# Residue replacements in a nanobody designed against a wheat rhodanese domain-containing protein

Target, a rhodanese domain-containing protein from Triticum aestivum: MASAGKEEQVSATPTVDAGQARALLSSGGGGHAYLDVRLPVDFDKDHAAGAVNVPYYLAVTPQGKEKNPKFLEEVGARYGKEQHLVVACRTGVRSKLATADLVNAGYKNARSLQGGYVAFLQSAAADQQPAPQ

Starting nanobody, numbered sequentially along the chain: EVQLVESGGGVVQPGGSLRLSCAASGSISSMLMMAWYRQAPGKQRELVALILKSGGTNSADSVKGRFTISRVNAKDTVYLQMNSLRPEDTALYYCYMVSLRGRTYKTYWGQGTLVTVSS

In silico complex, binder last:
């Protein structure tokens, strides 16, 4: 029952597509930051250039998901409320939840990366020679 | 410069199986993502399946339960096991990889291998 309000809030959560995110993150000047909300074990294996990890869940198992109770505190230790954040997980589902929490906590410029880290890596194809039609 | 060469395509009847291979001319252990895309005549290229450096996989809904991506880093090769093939799976299948060199993302495409599913 309580999840219905959260789901509506999550669906209204601000988003950014992978191409826009790539352009914003590569413009320099440090105006946009990539906030990776995946598990640390996944982040440590590979991540977007310059990404900072603050996990939204501490564990994800078949029995359930253990939310990071310090998520907002850890983000606040790294960024002020005015920071432009591209919030990303693997495919975009977890990062919508994380972004909703951030917006509710006053992070006005947080946006969830549509399609997540996967879409971000797929968007790099635009930088290579076009494949035959 | 890494070159990708696909193989394993061919003609198969509906319900059949094929295994595609993508041999890289260099190490795949550092690639951030390895993937299979396909393009049917007159259609846009679409993702079929991917595997991240971390080992996580994702597949298009149309192939879930039928296609499995895997890799063997020691052989610098990525595979696509295709089971329960359907006529709509007919396409040119491309291997795709992404690496990060410093701050620059490098992408690699193969030439493609043709899969035809017909009765």
């Amino acid at each position: 029952m309580a999840s219905a309000g959260k789901e509506e809030q999550v669906s209204a959560t601000p988003t950014v597509d992978a191409g826009q995110a790539r352009a914003l993150l590569s413009s320099g000047g440090g105006g946009h930051a990539y906030l990776d909300v995946r598990l640390p074990v996944d982040f440590d294996k590979d991540h977007a250039a310059g990404a900072v990890n603050v996990p939204y869940y501490l564990a994800v198992t078949p029995q359930g998901k253990e939310k990071n109770p310090k998520f907002l505190e850890e983000v606040g230790a790294r960024y002020g409320k005015e920071q432009h954040l591209v919030v990303a997980c693997r495919t975009g589902v977890r990062s919508k939840l994380a972004t909703a929490d951030l917006v509710n906590a006053g992070y006005k410029n947080a946006r969830s990366l549509q399609g997540g880290y996967v879409a971000f890596l797929q968007s790099a194809a635009a930088d290579q020679q076009p494949a035959p039609q | 410069e890494v070159q990708l060469v696909e193989s394993g395509g061919g003609v198969v009847q509906p319900g059949g199986s094929l295994r595609l291979s993508c041999a890289a001319s260099g190490s795949i252990s550092s690639m951030l993502m390895m993937a299979w895309y396909r393009q049917a005549p007159g259609k846009q290229r679409e993702l079929v399946a991917l595997i991240l450096k971390s080992g996580g996989t994702n597949s298009a809904d149309s192939v879930k339960g039928r296609f499995t991506i895997s890799r063997v880093n020691a052989k610098d090769t990525v595979y696509l096991q295709m089971n329960s093939l359907r006529p709509e799976d007919t396409a040119l299948y491309y291997c795709y990889m992404v690496s990060l060199r410093g701050r620059t993302y490098k992408t690699y495409w193969g030439q493609g291998t043709l899969v035809t599913v017909s009765s």

All structures and binding effects described here, however plausible, were computed rather than measured.

## Round 1. Position 54

Relative to the starting design, changing binder serine 54 to isoleucine was predicted to weaken binding greatly. Ser54, in CDR2, had rested against target Lys45, whereas the variant could not be placed reliably on the target. The loop may have had little tolerance for a bulky, branched side chain here.

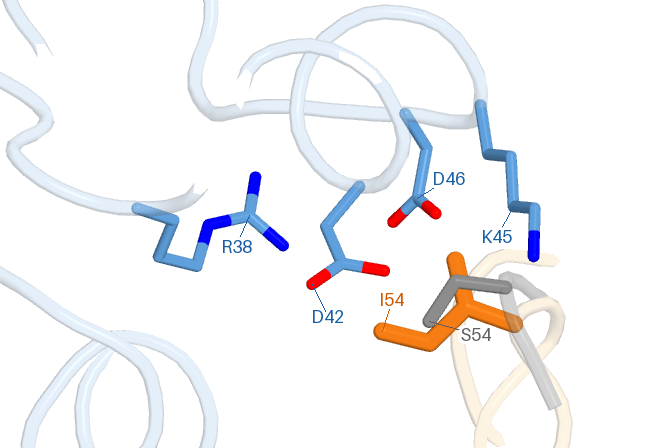
Binder serine 54 to isoleucine, with the old side chain in gray, the new in orange, and target Arg38, Asp42, Lys45 and Asp46 in blue. These views use one predicted model apiece and draw its polar contacts as dashes; the text counts only contacts that most of the models share.

## Round 2. Position 107

Introducing threonine 107 to valine in CDR3 gave tighter predicted binding, and the replacement was kept. Threonine had contacted target Ala124 and hydrogen-bonded to Gln128; valine lay against target Ala124 and Ala125. Exchanging a hydroxyl for a methyl group probably suited this nonpolar stretch of helix.

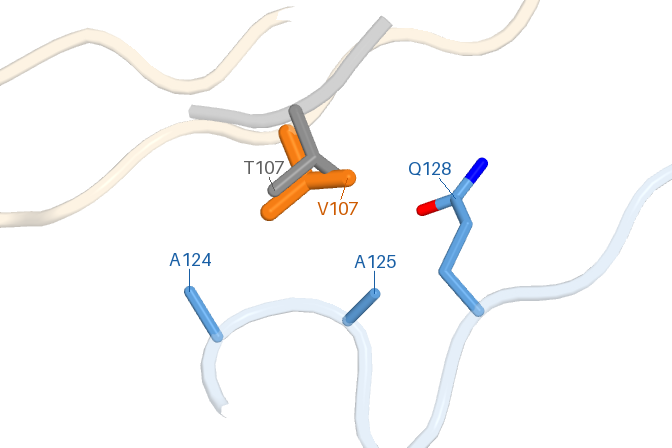
Binder threonine 107 to valine, beside target Ala124, Ala125 and Gln128.

## Round 3. Position 96

The binder bearing tyrosine 96 to methionine was modelled to engage the target more tightly than the best design so far, and it was carried forward. This CDR3 tyrosine had hydrogen-bonded to the backbone of target Leu121 and pressed on Ala125, which methionine only grazed. However, binder Leu50 now reached target Gln122, and binder Tyr105 and Val107 gained backbone hydrogen bonds to target Gln128. Removing the rigid ring may have let its neighbours settle closer.

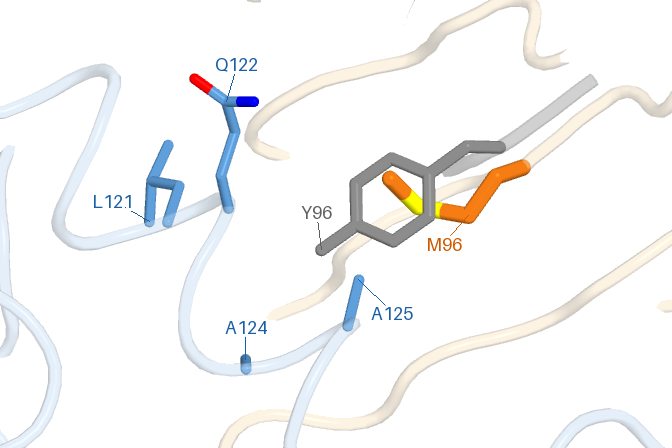
Binder tyrosine 96 to methionine, beside target Leu121, Gln122 and Ala125.

## Round 4. Positions 53, 54, 100 and 103

Taken together, lysine 53 to arginine, serine 54 to lysine, leucine 100 to tyrosine and arginine 103 to tyrosine strongly disfavored predicted binding. The first three binder positions kept their respective target partners, Asp46, Lys45 and Ala49. Position 103 lost faint contacts with target Leu25, Ala49 and Gly50, and binder Leu52 left target Tyr117. Repulsion between the new lysine and target Lys45 was possible, but no single cause was isolated.

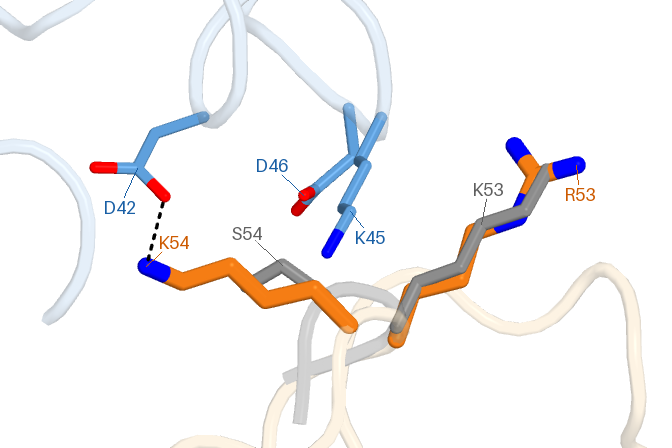
Binder serine 54 to lysine and lysine 53 to arginine, near target Asp42, Lys45 and Asp46.

## Round 5. Position 107

Returning binder valine 107 to threonine underperformed the best design so far in computed binding. Threonine still met target Ala125 and Gln128 but lost the Ala124 contact and the backbone hydrogen bond to Gln128. As in round 2, a nonpolar side chain seemed the better match.

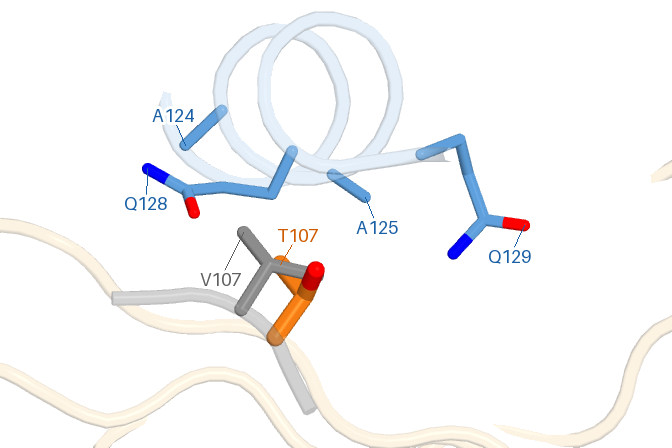
Binder valine 107 to threonine, near target Ala124, Ala125 and Gln128.

## Round 6. Position 32

Compared with the best design so far, the variant with leucine 32 to threonine in CDR1 was expected to bind far worse. Both residues touched target Leu121, and threonine added hydrogen bonds to target Asp46 and Tyr117. Meanwhile, binder Leu52 parted from target Tyr117, and binder Val107 from target Ala124. The new polar bonds apparently could not make up for poorer hydrophobic packing.

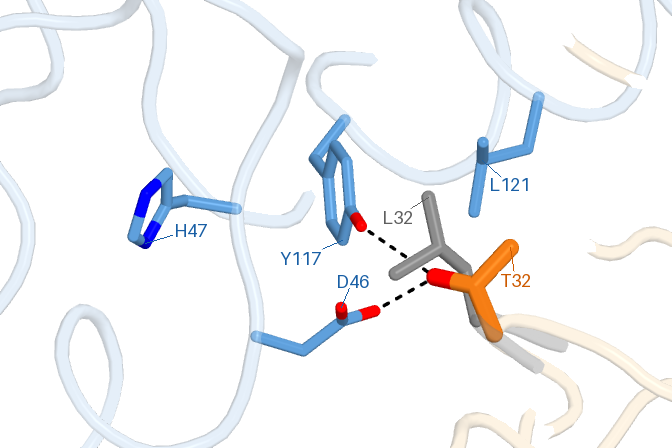
Binder leucine 32 to threonine, with target Asp46, His47, Tyr117 and Leu121.

## Round 7. Position 54

Changing binder serine 54 to glycine tightened predicted binding, and the replacement was retained. Contact with target Lys45 gave way to a backbone hydrogen bond to target Asp46. Glycine permits backbone angles that other residues resist, which may have eased the approach of CDR2, consistent with the result for isoleucine.

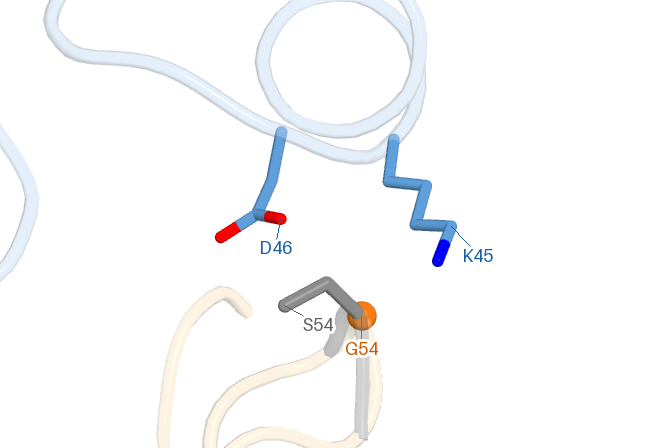
Binder serine 54 to glycine, beside target Lys45 and Asp46.

## Round 8. Position 107

The binder carrying valine 107 to phenylalanine was modelled to hold the target much less tightly than the best design so far. The ring still contacted target Ala124, Ala125 and Gln128, but binder positions 105 and 107 lost their backbone hydrogen bonds to that glutamine. Binder Tyr105 shifted from target Leu121 to Ala49, and binder Met33 lost target Gln122. The larger side chain probably displaced the CDR3 backbone.

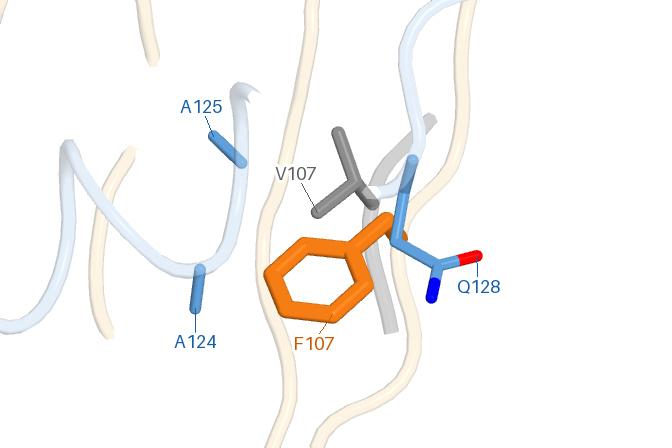
Binder valine 107 to phenylalanine, with target Ala124, Ala125 and Gln128.

## Round 9. Positions 50, 56, 58 and 96

The set comprising leucine 50 to glycine, glycine 56 to tyrosine, asparagine 58 to phenylalanine and methionine 96 to valine outperformed the best design so far in predicted binding, and all four were adopted.

In CDR2, Gly50 gave up leucine's contacts with target Val118 and Gln122. Binder Phe58 took these over, forgoing asparagine's hydrogen bond to target Arg90. Binder Tyr56 covered target Arg90 and Val118, where glycine had only skimmed the arginine. Binder Val96, like methionine, scarcely reached target Ala125, but binder Val98 and Trp109 now met it.

Elsewhere, binder Tyr105 traded target Leu121 for Ala49, binder Met33 lost target Gln122, and binder Thr57 lost its backbone bond to target Arg90. The aromatic rings may have buried more surface, although no replacement could be credited individually.

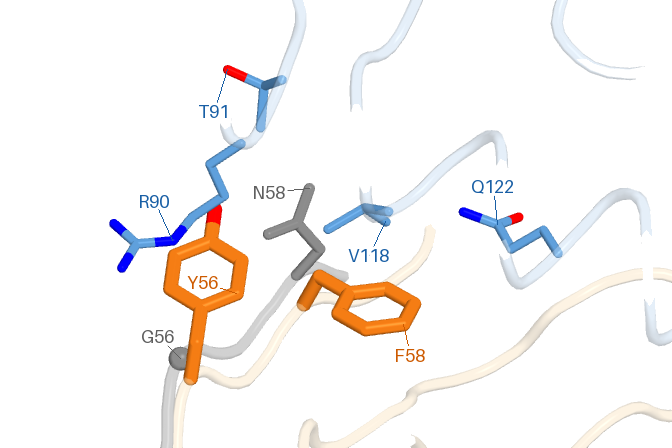
Binder asparagine 58 to phenylalanine and glycine 56 to tyrosine, near target Arg90, Val118 and Gln122.

## Round 10. Position 103

Relative to the best design so far, arginine 103 to leucine left predicted binding about the same and was not kept. This CDR3 arginine had brushed target Ala49 and Gly50, while leucine sat more firmly against the alanine. The position seemed too peripheral for that difference to matter.

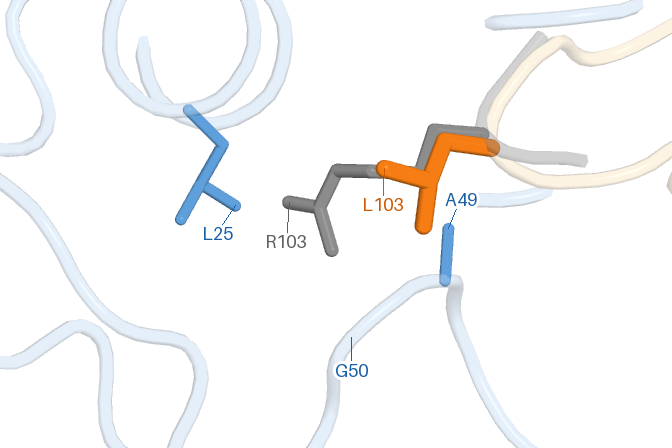
Binder arginine 103 to leucine, near target Leu25, Ala49 and Gly50.

## Round 11. Positions 32, 103, 105 and 107

Introducing leucine 32 to lysine, arginine 103 to glycine, tyrosine 105 to phenylalanine and valine 107 to histidine gave far looser predicted binding. Previously, binder Leu32 had met target Leu121, and binder Val107 had met target Ala125 and Gln128. Binder Tyr105 had contacted target Phe120 and hydrogen-bonded to the backbone of target Ala49. Phenylalanine lacks the hydroxyl for that bond, but no dependable complex emerged, so the cause remained unresolved.

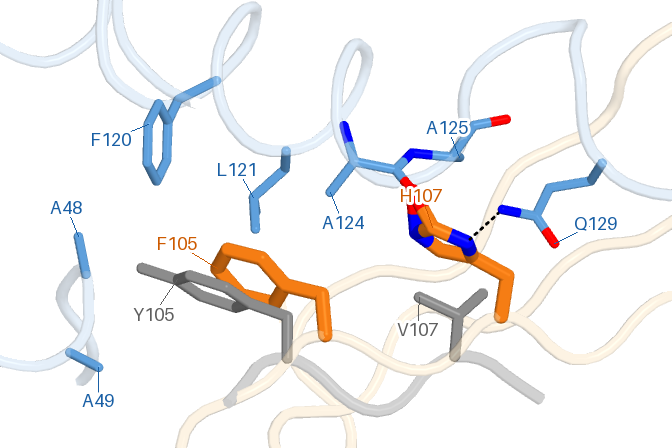
Binder tyrosine 105 to phenylalanine and valine 107 to histidine, with target Ala49, Phe120, Ala124 and Ala125.

## Round 12. Position 56

The binder bearing tyrosine 56 to asparagine was expected to engage the target about as tightly as the best design so far, which stayed unchanged. Asparagine kept the contact with target Arg90 but not Val118, while binder Val107 gained a backbone hydrogen bond to target Gln128. An aromatic ring at position 56 thus appeared dispensable.

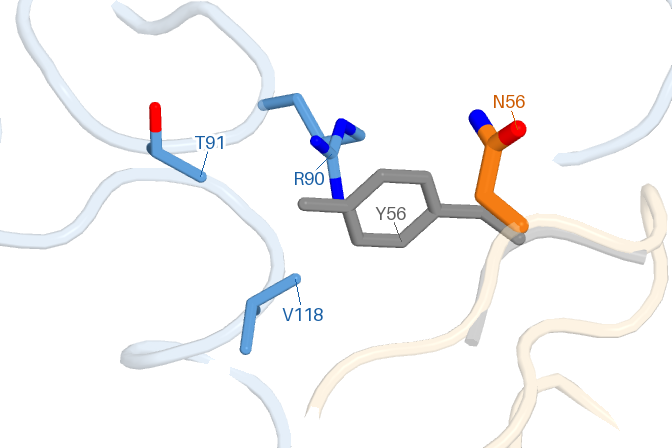
Binder tyrosine 56 to asparagine, beside target Arg90, Thr91 and Val118.

## Round 13. Position 100

On its own, leucine 100 to valine in CDR3 appeared neutral for computed binding and was not adopted. The shorter side chain hardly reached target Ala49, on which leucine had rested, and binder Val107 gained a backbone hydrogen bond to target Gln128. The weakened contact was presumably minor or compensated.

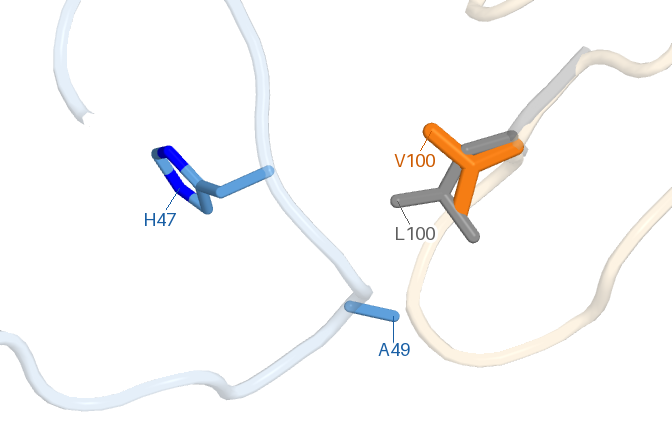
Binder leucine 100 to valine, beside target His47 and Ala49.

## Round 14. Positions 102, 103, 105 and 107

The CDR3 set of glycine 102 to tryptophan, arginine 103 to tyrosine, tyrosine 105 to valine and valine 107 to histidine fell far below the best design so far in predicted binding. Binder Trp102, like glycine, only grazed target Ala49. Binder Tyr103 reached target Leu25 and Tyr34 and assumed the Ala49 and Phe120 contacts formerly made by binder Tyr105. Binder Val105 instead met target Arg22 and lost the backbone bond to target Gln128, although binder His107 hydrogen-bonded to that glutamine. Binder Phe58 lost target Gln122. These mixed changes did not clearly explain so large a decline.

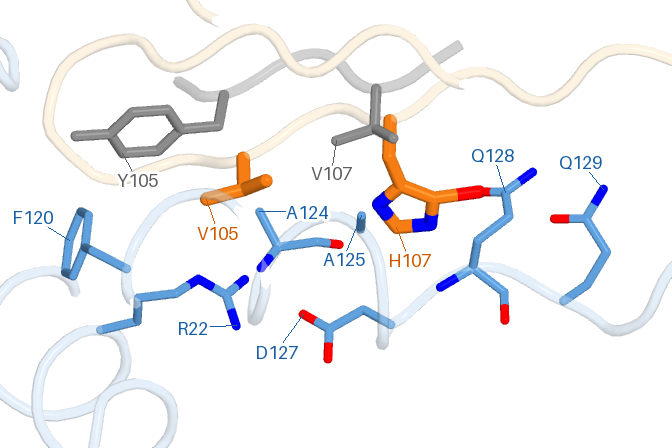
Binder valine 107 to histidine and tyrosine 105 to valine, with target Arg22, Phe120, Ala124 and Gln128.

## Round 15. Positions 32, 52, 53 and 107

Against the best design so far, combining leucine 32 to lysine, leucine 52 to methionine, lysine 53 to tyrosine and valine 107 to tyrosine was predicted to weaken binding greatly. Binder Lys32 added a salt bridge to target Asp46, which binder position 53 still touched, and binder Met52 extended beyond target Tyr117 to Val118 and Leu121. Binder Tyr107 bonded to the backbone of target Leu121 but left Gln128, which also lost its bond to binder Tyr105. Burying a charge at position 32 or crowding position 107 may have outweighed the gains.

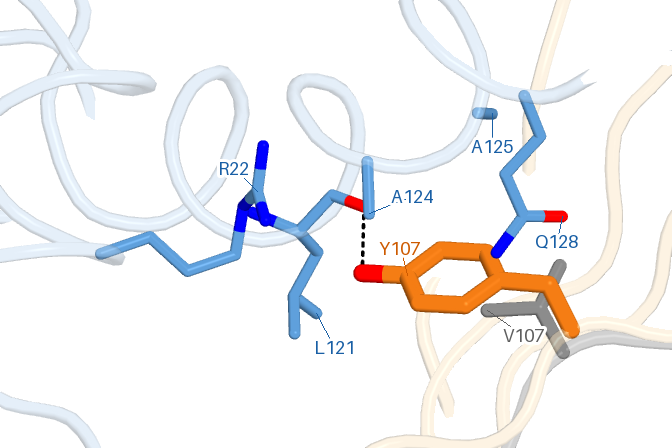
Binder valine 107 to tyrosine, near target Leu121, Ala124, Ala125 and Gln128.

## Round 16. Positions 54, 56, 100 and 107

Introducing glycine 54 to serine, tyrosine 56 to glycine, leucine 100 to glutamate and valine 107 to threonine loosened modelled binding greatly. Binder Ser54 rested on target Lys45, which glycine by now only brushed, and binder Gly56 lost target Val118 and most contact with Arg90. Binder Glu100 placed a charge against target Ala49, while binder Thr107 added hydrogen bonds to target Ala124 and Gln128. Undoing the favorable replacements of rounds 2 and 7 plausibly contributed, though the effects were not separated.

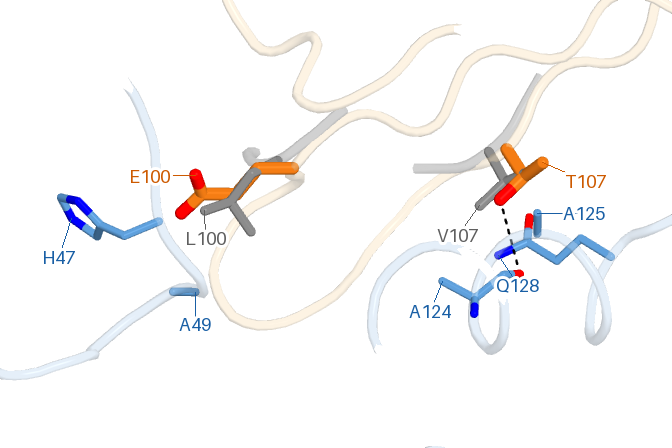
Binder valine 107 to threonine and leucine 100 to glutamate, with target Ala49, Ala124, Ala125 and Gln128.

## Best design and predicted preferences

The best design overall combined the replacements from rounds 2, 3, 7 and 9, leaving Gly50, Gly54, Tyr56, Phe58, Val96 and Val107 in the binder. It was predicted to bind far better than the starting nanobody, with a confidently modelled interface.

Final sequence: EVQLVESGGGVVQPGGSLRLSCAASGSISSMLMMAWYRQAPGKQRELVAGILKGGYTFSADSVKGRFTISRVNAKDTVYLQMNSLRPEDTALYYCVMVSLRGRTYKVYWGQGTLVTVSS

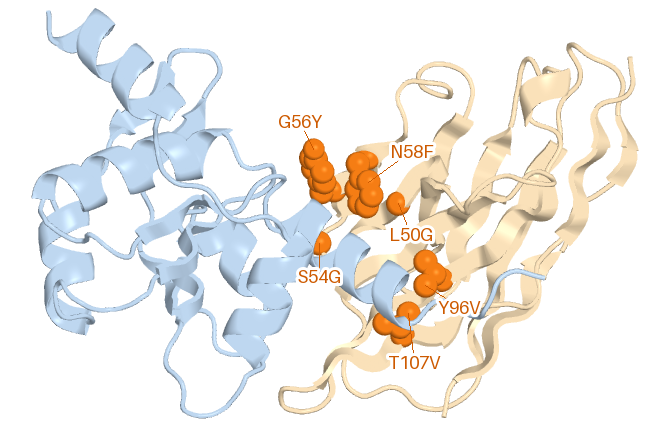
The whole final complex, with the target in pale blue, the binder in pale orange and side chains differing from the start as orange spheres.

The predictions favored nonpolar coverage of the target helix from Tyr117 to Gln128. Binder Leu32 and Met33 covered target Leu121, binder Leu52 met target Tyr117, and binder Phe58 spanned target Val118 and Gln122. Binder Val98, Val107 and Trp109 surrounded target Ala125, while binder Tyr105 linked target Ala49, Phe120 and Gln128, although it was never replaced alone.

Single replacements in the binder favored leucine over threonine at position 32, glycine at 54, methionine over the bulkier tyrosine at 96, and a small hydrophobic side chain at 107. Positions 56, 100 and 103 each tolerated the one change tested in isolation. The predictions argued against bulk at 54 or 107 and against trading nonpolar fit for additional side-chain hydrogen bonds.